Side-chain replacements in an antibody Fv directed at an Apple domain of human plasma kallikrein

This site on an Apple domain of human plasma kallikrein poses a mixed chemical problem. Its short strands and glycine-containing loops place tyrosines and aliphatic residues among charged side chains and polar backbone groups, so a binder must cover nonpolar surface while compensating the polar groups it removes from water. The structures and outcomes described here are all computed, and none of these antibodies has been made or assayed.

Target sequence: CHSKIYPGVDFGGEELNVTFVKGVNVCQETCTKMIRCQFFTYSLLPEDCKEEKCKCFLRLSMDGSPTRIAYGTQGSSGYSLRLC

Starting Fv: VH: EVQLLESGGGLVQPGGSLRLSCAASGFTFSSYDMSWVRQAPGKGLEWVSSIDSSGGKIYYADSVKGRFTISRDNSKNTLYLQMNSLRAEDTAVYYCARLDFIVPIKKNNETVWGQGTTVTVSS VL: QAVLTQPASLSASPGASASLTCTLRSGFSVEHFLIYWYQQKPGSPPQYLLRYKSEDMKQQGSGVPSRFSGSKDASANAGILLISGLQSEDEADYYCMIAHNYRTVFGGGTKLTVL

This is the structural model for those sequences.
């Protein structure tokens, strides 16, 4: 069970959907409620945010792990809580 | 066994040119970003340039921009550094490195350094 | 621009512990970065020791003894390399490194002397 949210991290993978939500915890909840979502990235880049909502990138991969991880980003990443 | 082997260093006069090569083996070269890092005598490590796995994104330190060109040939598993308009301050050991922070990482990838090749820029 | 600052030298006794710091310039949070550590002995290339973002995102280099470990001091905005049970062979230069905006930033290095 990977409940932690990792600041400054972008979890790359196959994109399932992108939606605007209010906060990283809502992004994690959205991933958790989506059947195929395995991990997510919540962006705080100004171009990804409008009216206190920011892009929530909902992703998956073949083995359930990010295929690429970037650090020092303006955002946060985590995993679906479905397996918890 | 993962290995990086640099070649092409030597003594060159200011204003001259050299081309460094780095032969890679033991890993899927085309899947990794690659870098050149140099170290002047008695000094610390200085990043020179990086190139992504496809060759599409290239980055340079300000001190070498416009004079050095990084490239790669994925079919030959080789990284290159073309160094033009060389100056005395370019004197250093040049390391080829897989710095493992730009490449898609699934598990346990380690950074890898070559043995280095020495460039001396002197009259 | 991200900058890493390391003390130029550090001395410690055999069997003791050494805590090597790598301080990130204010305006950047060390908590957001994966910090790499390298050891370099005279005449040799750098060798990878470990990397540390958090306890859930870290890696020990192959063949690197468990007495080498990474951590962070958030109040100092610094990465930490801890070497416990110091041995004479640990005398070396130690560099920290991060990647930011696809650029690589090295600290200036710390010369560790084991006396």
């Amino acid at each position: 069970c990977h409940s932690k949210i990792y600041p400054g991290v972008d979890f790359g993978g196959e994109e399932l959907n992108v939606t605007f939500v209010k906060g990283v915890n809502v992004c994690q909840e959205t991933c958790t409620k989506m059947i195929r979502c395995q991990f997510f990235t919540y962006s705080l880049l100004p171009e990804d945010c409008k009216e206190e909502k920011c892009k929530c990138f909902l992703r998956l991969s073949m083995d359930g792990s990010p295929t690429r991880i970037a650090y020092g980003t303006q955002g946060s990443s985590g995993y679906s809580l479905r397996l918890c | 066994e993962v290995q990086l082997l640099e070649s092409g260093g030597g003594l060159v006069q200011p204003g001259g040119s050299l081309r460094l090569s780095c032969a890679a083996s033991g890993f899927t070269f085309s899947s990794y970003d690659m870098s050149w890092v140099r170290q002047a005598p008695g000094k610390g490590l200085e990043w020179v340039s990086s190139i992504d796995s496809s060759g599409g994104k290239i980055y340079y330190a300000d001190s070498v921009k416009g004079r050095f060109t990084i490239s790669r040939d994925n079919s030959k598993n080789t990284l290159y550094l073309q160094m033009n308009s060389l100056r005395a301050e370019d004197t250093a050991v040049y390391y080829c490195a897989r710095l493992d922070f730009i490449v898609p990482i699934k598990k346990n990838n380690e950074t890898v350094w070559g043995q280095g090749t020495t460039v001396t820029v002197s009259s | 621009q991200a900058v890493l600052t390391q003390p130029a030298s550090l001395s410690a006794s055999p069997g003791a512990s050494a805590s090597l710091t790598c301080t990130l310039r204010s305006g950047f949070s060390v908590e957001h970065f994966l910090i790499y550590w390298y050891q370099q002995k005279p005449g040799s290339p750098p060798q990878y020791l470990l990397r540390y973002k958090s306890e859930d995102m870290k890696q020990q280099g192959s063949g690197v003894p468990s007495r080498f470990s990474g951590s962070k001091d958030a109040s100092a905005n610094a990465g930490i390399l801890l070497i416990s049970g110091l041995q004479s062979e640990d005398e070396a230069d130690y560099y920290c490194m991060i990647a930011h905006n696809y650029r690589t930033v090295f600290g200036g290095g710390t010369k560790l002397t084991v006396l």

Heavy-chain and light-chain residues carry the prefixes H: and L:, and target residues carry none. Numbering is sequential along each chain and follows no antibody scheme. Each mutant is built on and compared with the incumbent, the best design so far, and its replacements are carried forward only where stated.

The starting interface rests mainly on the light chain. In CDR-L1, L:His32 lies against Pro7 and Gly8 and shares a backbone hydrogen bond with Gly72, while L:Phe33 covers Gly72 and L:Leu34 meets Tyr71. In CDR-L2, L:Lys53 contacts Tyr71 and hydrogen-bonds to the Pro7 backbone, L:Asp56 forms a salt bridge with Lys4 and a hydrogen bond with Tyr6, and L:Met57 rests on Tyr6 and Phe11.

(1) H:Val103Trp/L:His32Ile/L:Ser54Leu is far inferior to the starting design by the score. Of the original residues, only L:His32 is well engaged, since L:Ser54 grazes Tyr6 and H:Val103, in CDR-H3, has no stable contact. The mutant cannot be placed reliably on the target, so the loss cannot be traced to one replacement.

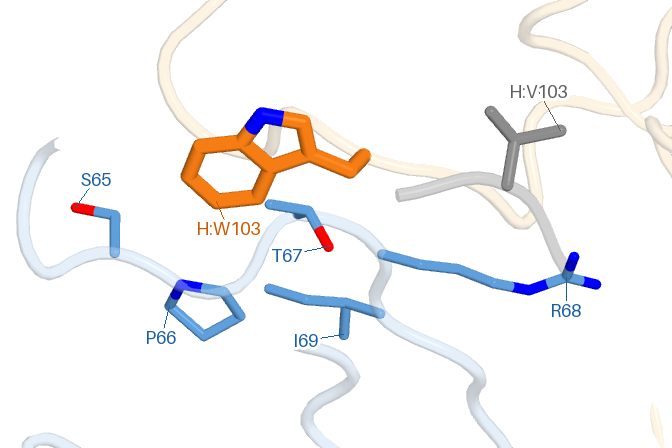
H:Val103Trp is shown near target residues Ser65 to Ile69, with the old binder overlaid on the new pose, the old side chain gray, the new one orange and the target blue. Dashes in these pictures mark polar contacts in a single prediction; a bond that most other predictions lack is treated as absent in the text.

(2) H:Lys106Asn leaves the score essentially unchanged. Neither side chain at this CDR-H3 position holds a contact. H:Phe101 gains a backbone hydrogen bond with Ile69 and H:Pro104 settles against Pro66 and Ile69, without evident benefit.

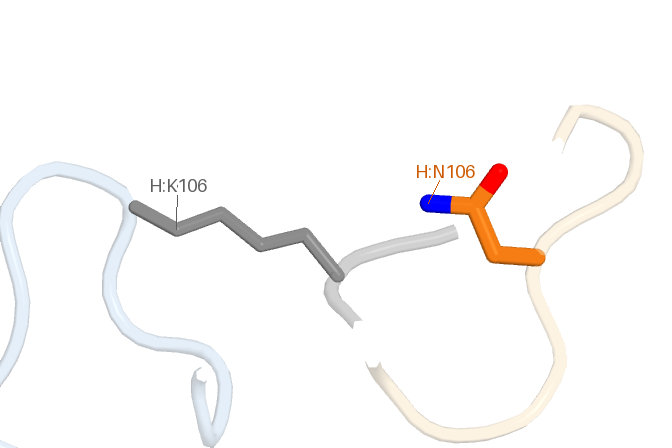
H:Lys106Asn is shown with the old binder overlaid on the new pose and no target residue near enough to draw.

(3) With L:Leu34Tyr, the design is inferior by the score. Leucine lies against Tyr71, whereas the tyrosine mutant has no dependable pose. The space beside the target's ring may be too small for a second aromatic group.

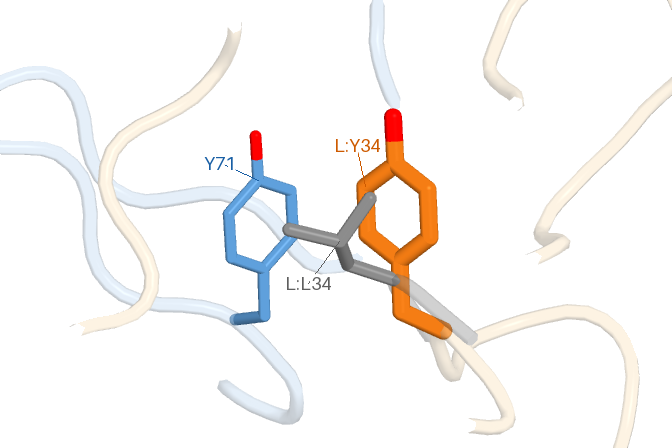
L:Leu34Tyr is shown beside target Tyr71.

(4) The score ranks H:Pro104Gln/H:Ile105Asn/L:Ala99Asn as inferior. The two heavy-chain residues have no persistent contacts beforehand, and L:Ala99, in CDR-L3, only brushes Tyr71. The placement of this more polar mutant is uncertain, and the contacts do not explain why.

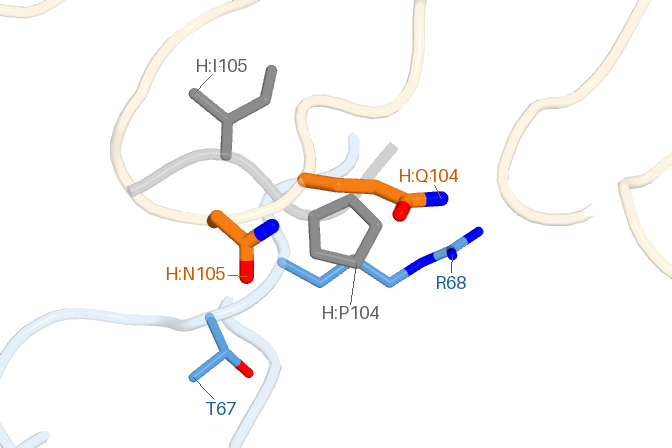
H:Pro104Gln/H:Ile105Asn is shown with target Thr67 and Arg68.

(5) L:Lys53Leu/L:Ser54Ile proves far inferior by the score, and no reliable complex emerges. A leucine side chain cannot reproduce the lysine's hydrogen bond to the Pro7 backbone and may fit Tyr71 less well. The added bulk at L:54, near Tyr6, could also contribute.

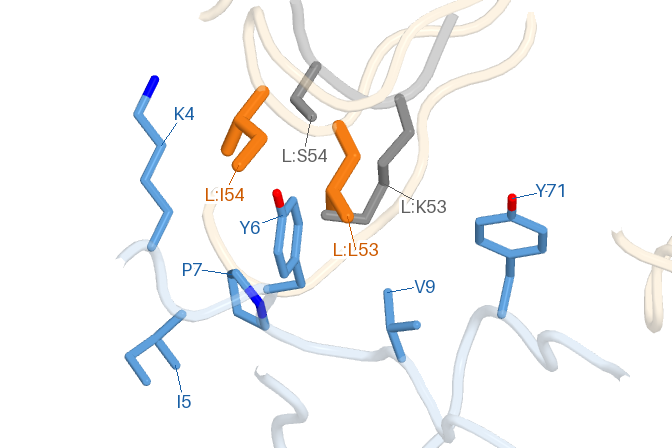
L:Lys53Leu/L:Ser54Ile is shown with target Lys4 to Pro7, Val9 and Tyr71.

(6) H:Val103Gln/H:Pro104Trp/L:His32Tyr is inferior by the score. CDR-H3 does gain contacts: H:Gln103 pairs with the Ile69 backbone and meets Tyr71, H:Trp104 lies on Arg68, and H:Lys106 forms a salt bridge with Asp63. However, L:Tyr32 keeps the packing at Pro7 and Gly8 without the backbone bond to Gly72, a loss that may outweigh those gains.

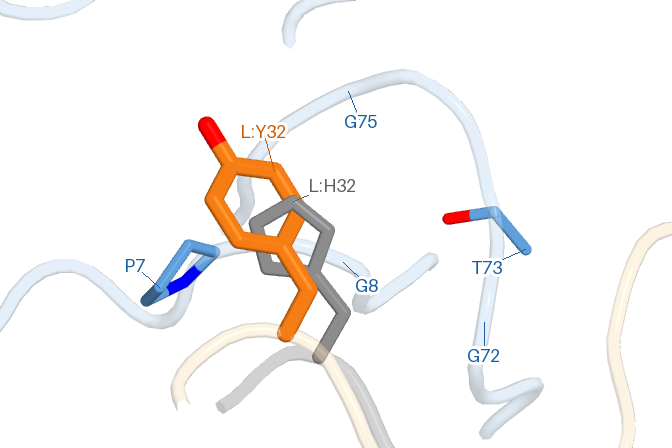
L:His32Tyr is shown with target Pro7, Gly8, Gly72, Thr73 and Gly75.

(7) L:His32Arg/L:Lys53Phe is far superior by the score and becomes the incumbent. L:Arg32 retains the histidine's contacts and adds hydrogen bonds to the backbone of Thr73 and Gly75, as suits a long side chain rich in donors. L:Phe53 gives up the lysine's bond to Pro7 but lies against Tyr6 and Val9 as well as Tyr71, a nonpolar patch suited to a ring. Either replacement, or both, could account for the gain.

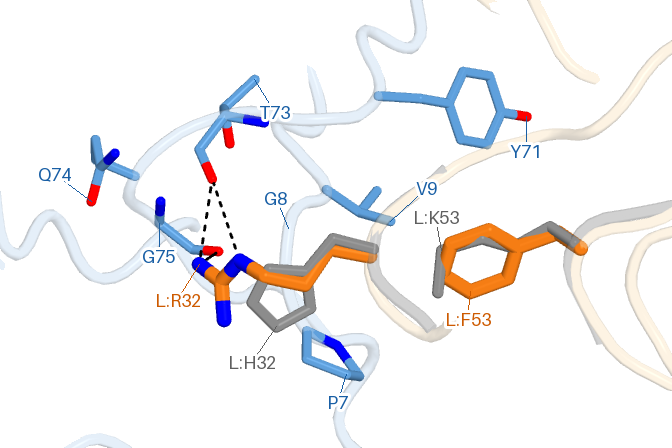
L:His32Arg/L:Lys53Phe is shown with target Pro7 to Val9, Tyr71 and Thr73 to Gly75.

(8) L:His100Ile scores level with the incumbent. Both residues at this CDR-L3 position merely skim Gly72, consistent with a tolerant site at the rim of the interface.

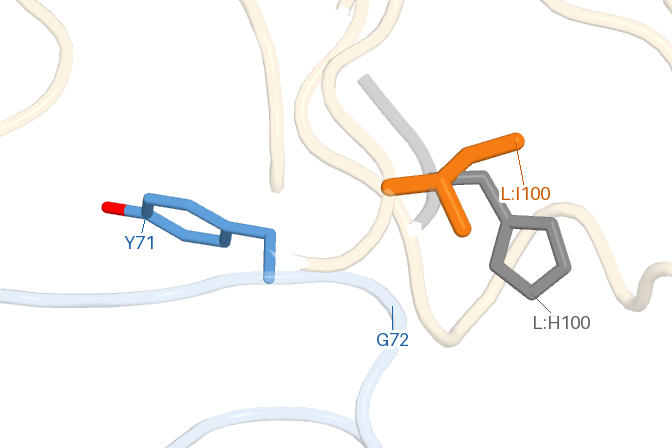
L:His100Ile is shown near target Tyr71 and Gly72.

(9) H:Ser53Asp/H:Pro104Ile/L:His100Ile is superior by the score, and all three replacements are carried forward. Position H:53, in CDR-H2, still has no stable contact, and L:100 remains marginal. H:Ile104 now lightly touches Thr67 and Arg68, and its neighbor H:Ile105 gains a backbone hydrogen bond with Thr67. The salt bridge from H:Asp33 to Arg68 and the packing of L:Asp56 against Lys4 are lost. Removing proline may free CDR-H3 to pair with the target strand, although that replacement is not tested alone.

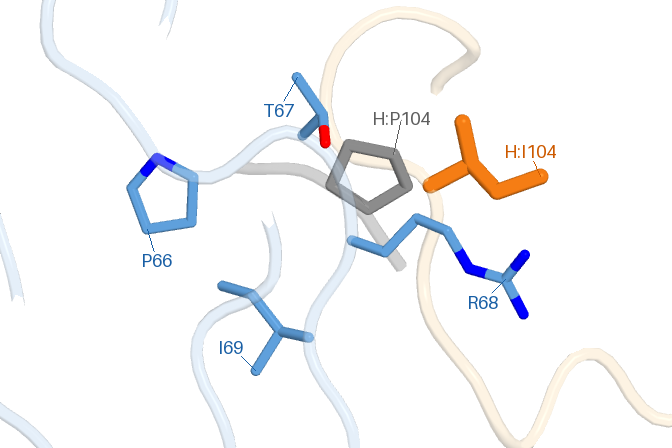
H:Pro104Ile is shown alongside target Pro66 to Ile69.

(10) For L:Phe33Leu/L:Phe53Leu/L:Tyr102Trp, the result is far inferior by the score. It removes the rings that cover Gly72 and the patch of Tyr6, Val9 and Tyr71, and enlarges a CDR-L3 residue bordering Asp10 and Ala70. No trustworthy pose results. Lost aromatic packing is a plausible cause, but crowding by tryptophan cannot be excluded.

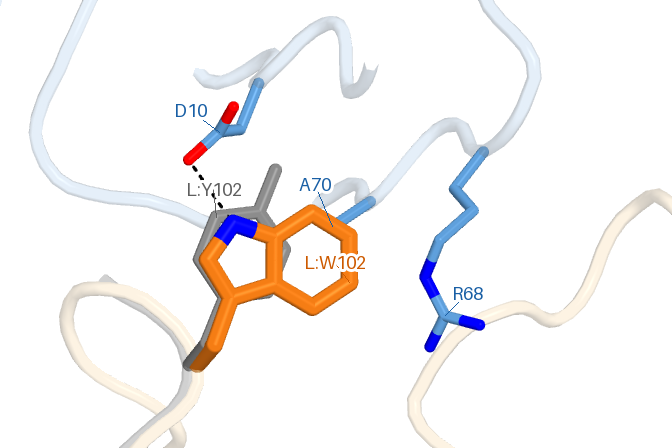
L:Tyr102Trp is shown with target Asp10, Arg68 and Ala70, the old binder overlaid on the new pose.

(11) H:Val103Ile makes no appreciable difference to the score. In the incumbent, valine pairs with the Ile69 backbone and rests on Tyr71, and the similarly branched isoleucine does both. Closer packing of H:Ile104 against Arg68 brings no advantage.

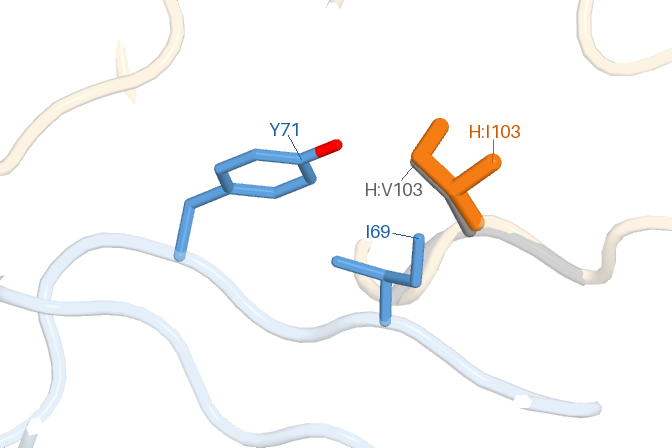
H:Val103Ile is shown with target Ile69 and Tyr71.

(12) H:Val103Ile/H:Lys106Asn/L:Glu31Phe is comparable to the incumbent by the score. H:103 keeps its contacts, H:106 stays at the edge of Asp63, and L:Phe31 touches Pro7 less than the glutamate does. The salt bridge from H:Asp33 to Arg68 returns, with no net gain.

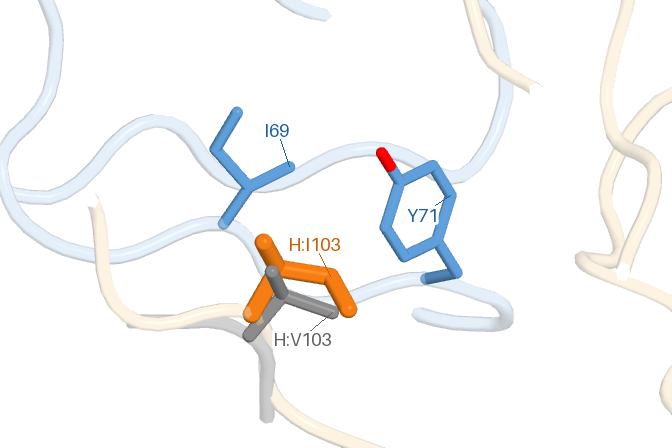
H:Val103Ile is shown next to target Ile69 and Tyr71.

(13) By the score, H:Ile102Val/L:Arg32Asn is inferior. Valine preserves the contact of H:102 with Arg68. Asparagine keeps the contacts with Pro7, Gly8 and Gly72 but lacks arginine's hydrogen bond to the Thr73 backbone, and L:Met57 leaves Tyr71. The shorter reach at L:32 is the likelier cause.

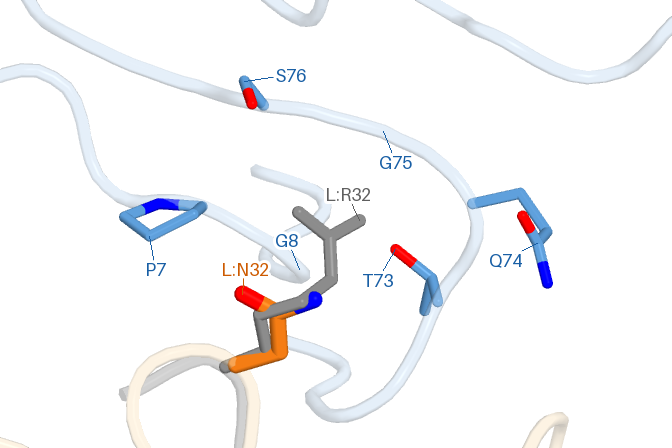
L:Arg32Asn is shown with target Pro7, Gly8 and Thr73 to Ser76.

(14) H:Asp53Ser/H:Lys106Asn/L:Ala99Asp ranks as inferior by the score. H:53 remains unengaged and H:Asn106 gains a hydrogen bond to Asp63, but CDR-H3 loses its backbone bonds with Ile69 and Thr67, and H:Val103 parts from Tyr71. A carboxylate at L:99, close to Tyr71, may disturb this pairing.

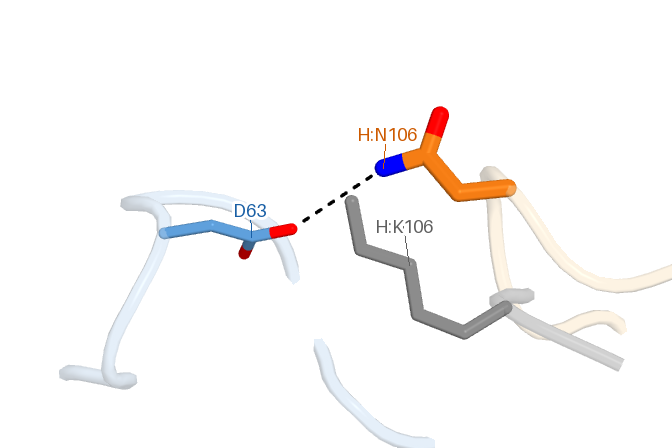
H:Lys106Asn is shown beside target Asp63.

(15) With L:Leu34Ala, the design is superior by the score and becomes the incumbent. Alanine still contacts Tyr71, while H:Phe101 gains a backbone hydrogen bond with that residue, H:Ile105 meets Thr67 and L:Phe53 extends to Pro7. H:Ile102 leaves Arg68, and L:Arg32 loses its backbone bond with Gly72. Together with mutant 3, this suggests that a small residue at L:34 lets Tyr71 settle against CDR-H3.

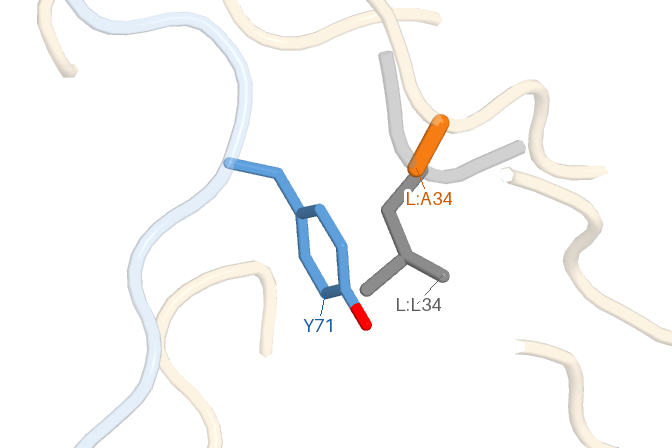
L:Leu34Ala is shown beside target Tyr71.

(16) The score does not clearly separate H:Val103Ile/L:Ile100Leu from the incumbent. H:Ile103 keeps valine's contacts and adds packing against Ile69, which H:Ile105 relinquishes, so the changes may cancel. L:100 still only grazes Gly72.

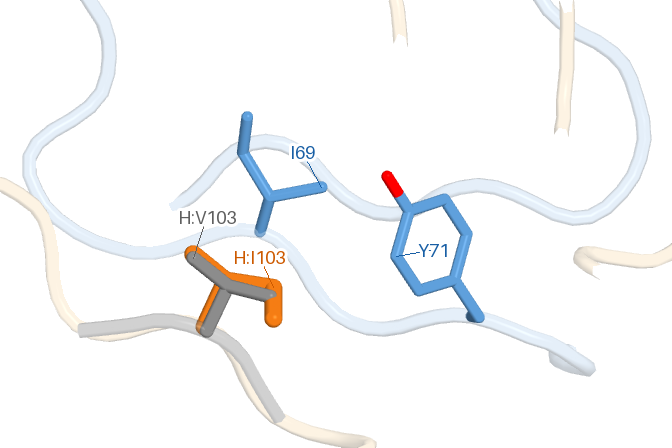
H:Val103Ile is shown near target Ile69 and Tyr71.

(17) H:Phe101Trp/L:Arg32Asn/L:Ala99Glu is inferior by the score. The backbone bonds from H:101, H:103 and H:105 to Tyr71, Ile69 and Thr67 all disappear. L:Asn32 recovers the bond with Gly72 but lacks arginine's bond to Gly75. The larger ring or the new charge at L:99, still at the fringe of Tyr71 and Gly72, could displace CDR-H3.

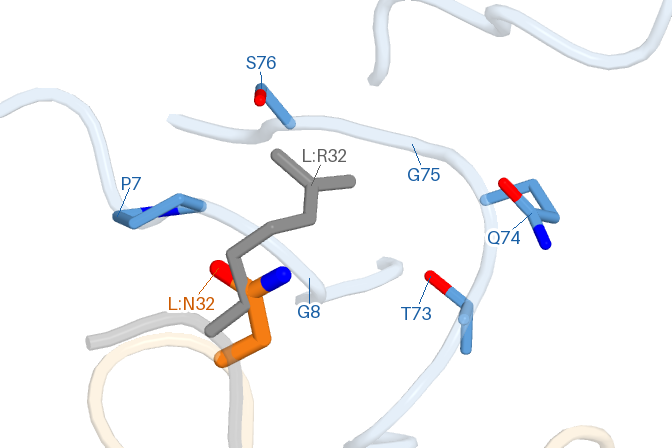
L:Arg32Asn is shown among target Pro7, Gly8 and Thr73 to Ser76.

(18) H:Asp53Gln/L:Arg32Thr/L:Tyr102His gives an inferior score. H:Gln53 turns a glancing contact with Arg68 into a hydrogen bond, but L:Thr32 retains only Pro7, losing Gly8 and Gly75. L:His102 drops the tyrosine's faint contacts, and H:Val103 comes off Tyr71. The pattern again suggests that reach at L:32 matters.

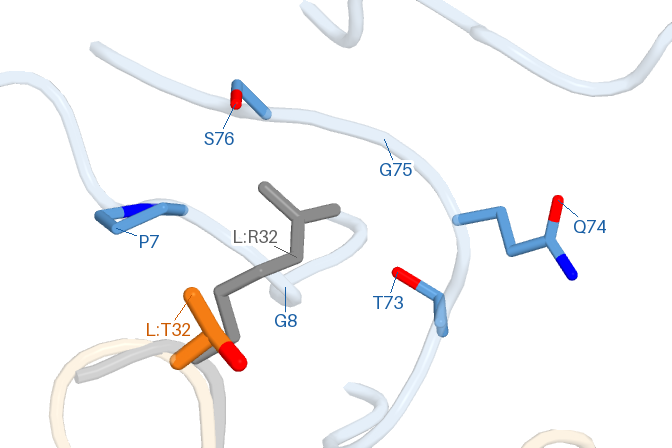
L:Arg32Thr is shown with target Pro7, Gly8 and Thr73 to Ser76.

(19) H:Ile105Pro/L:Arg32His is probably inferior by the score. Proline still lies against Thr67 and Ile69, but it has no amide hydrogen to donate, and the backbone bond with Thr67 is absent. Histidine keeps Pro7 while losing Gly8 and the bond to Gly75. Either change could be unfavorable.

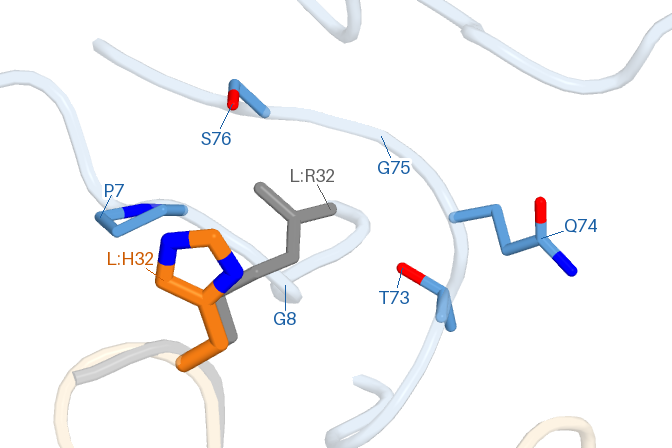
L:Arg32His is shown with target Pro7, Gly8 and Thr73 to Ser76.

The best design of the series is mutant 15, which differs from the start by H:Ser53Asp/H:Pro104Ile/L:His32Arg/L:Leu34Ala/L:Lys53Phe/L:His100Ile. It is far superior to the start by the score, and its interface is predicted with confidence.

Final Fv: VH: EVQLLESGGGLVQPGGSLRLSCAASGFTFSSYDMSWVRQAPGKGLEWVSSIDDSGGKIYYADSVKGRFTISRDNSKNTLYLQMNSLRAEDTAVYYCARLDFIVIIKKNNETVWGQGTTVTVSS VL: QAVLTQPASLSASPGASASLTCTLRSGFSVERFAIYWYQQKPGSPPQYLLRYFSEDMKQQGSGVPSRFSGSKDASANAGILLISGLQSEDEADYYCMIAINYRTVFGGGTKLTVL

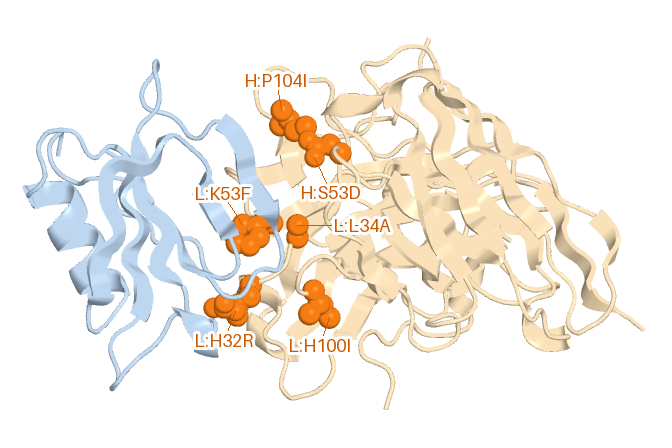
The whole final complex is shown with the target pale blue, the binder pale orange and the side chains that differ from the start as orange spheres.

The predictions favor a binder that surrounds Tyr71 and hydrogen-bonds to the target backbone on either side of it. On the light chain, they favor arginine at L:32 to reach the backbone around Thr73 and Gly75, phenylalanine at L:53 to cover Tyr6, Pro7, Val9 and Tyr71, and a small residue such as alanine at L:34. Only the last preference rests on single replacements. L:Phe33 and L:Asn101 at Gly72, L:Asp56 at Lys4 and Tyr6, and L:Met57 at Tyr6, Ile69 and Tyr71 support this modelled interface. On the heavy chain, the favored arrangement pairs the backbones of H:Phe101, H:Val103 and H:Ile105 with Tyr71, Ile69 and Thr67, and isoleucine serves about as well as valine at H:103.

The predictions disfavor tyrosine at L:34. On the evidence of combined replacements, they also disfavor leucine at L:53, shorter residues at L:32, acidic residues at L:99 and probably proline at H:105. Positions L:100 and H:106 tolerate the replacements tried, and added polar contacts with Asp63 or Arg68 do not appear to make up for lost hydrogen bonds to the target backbone.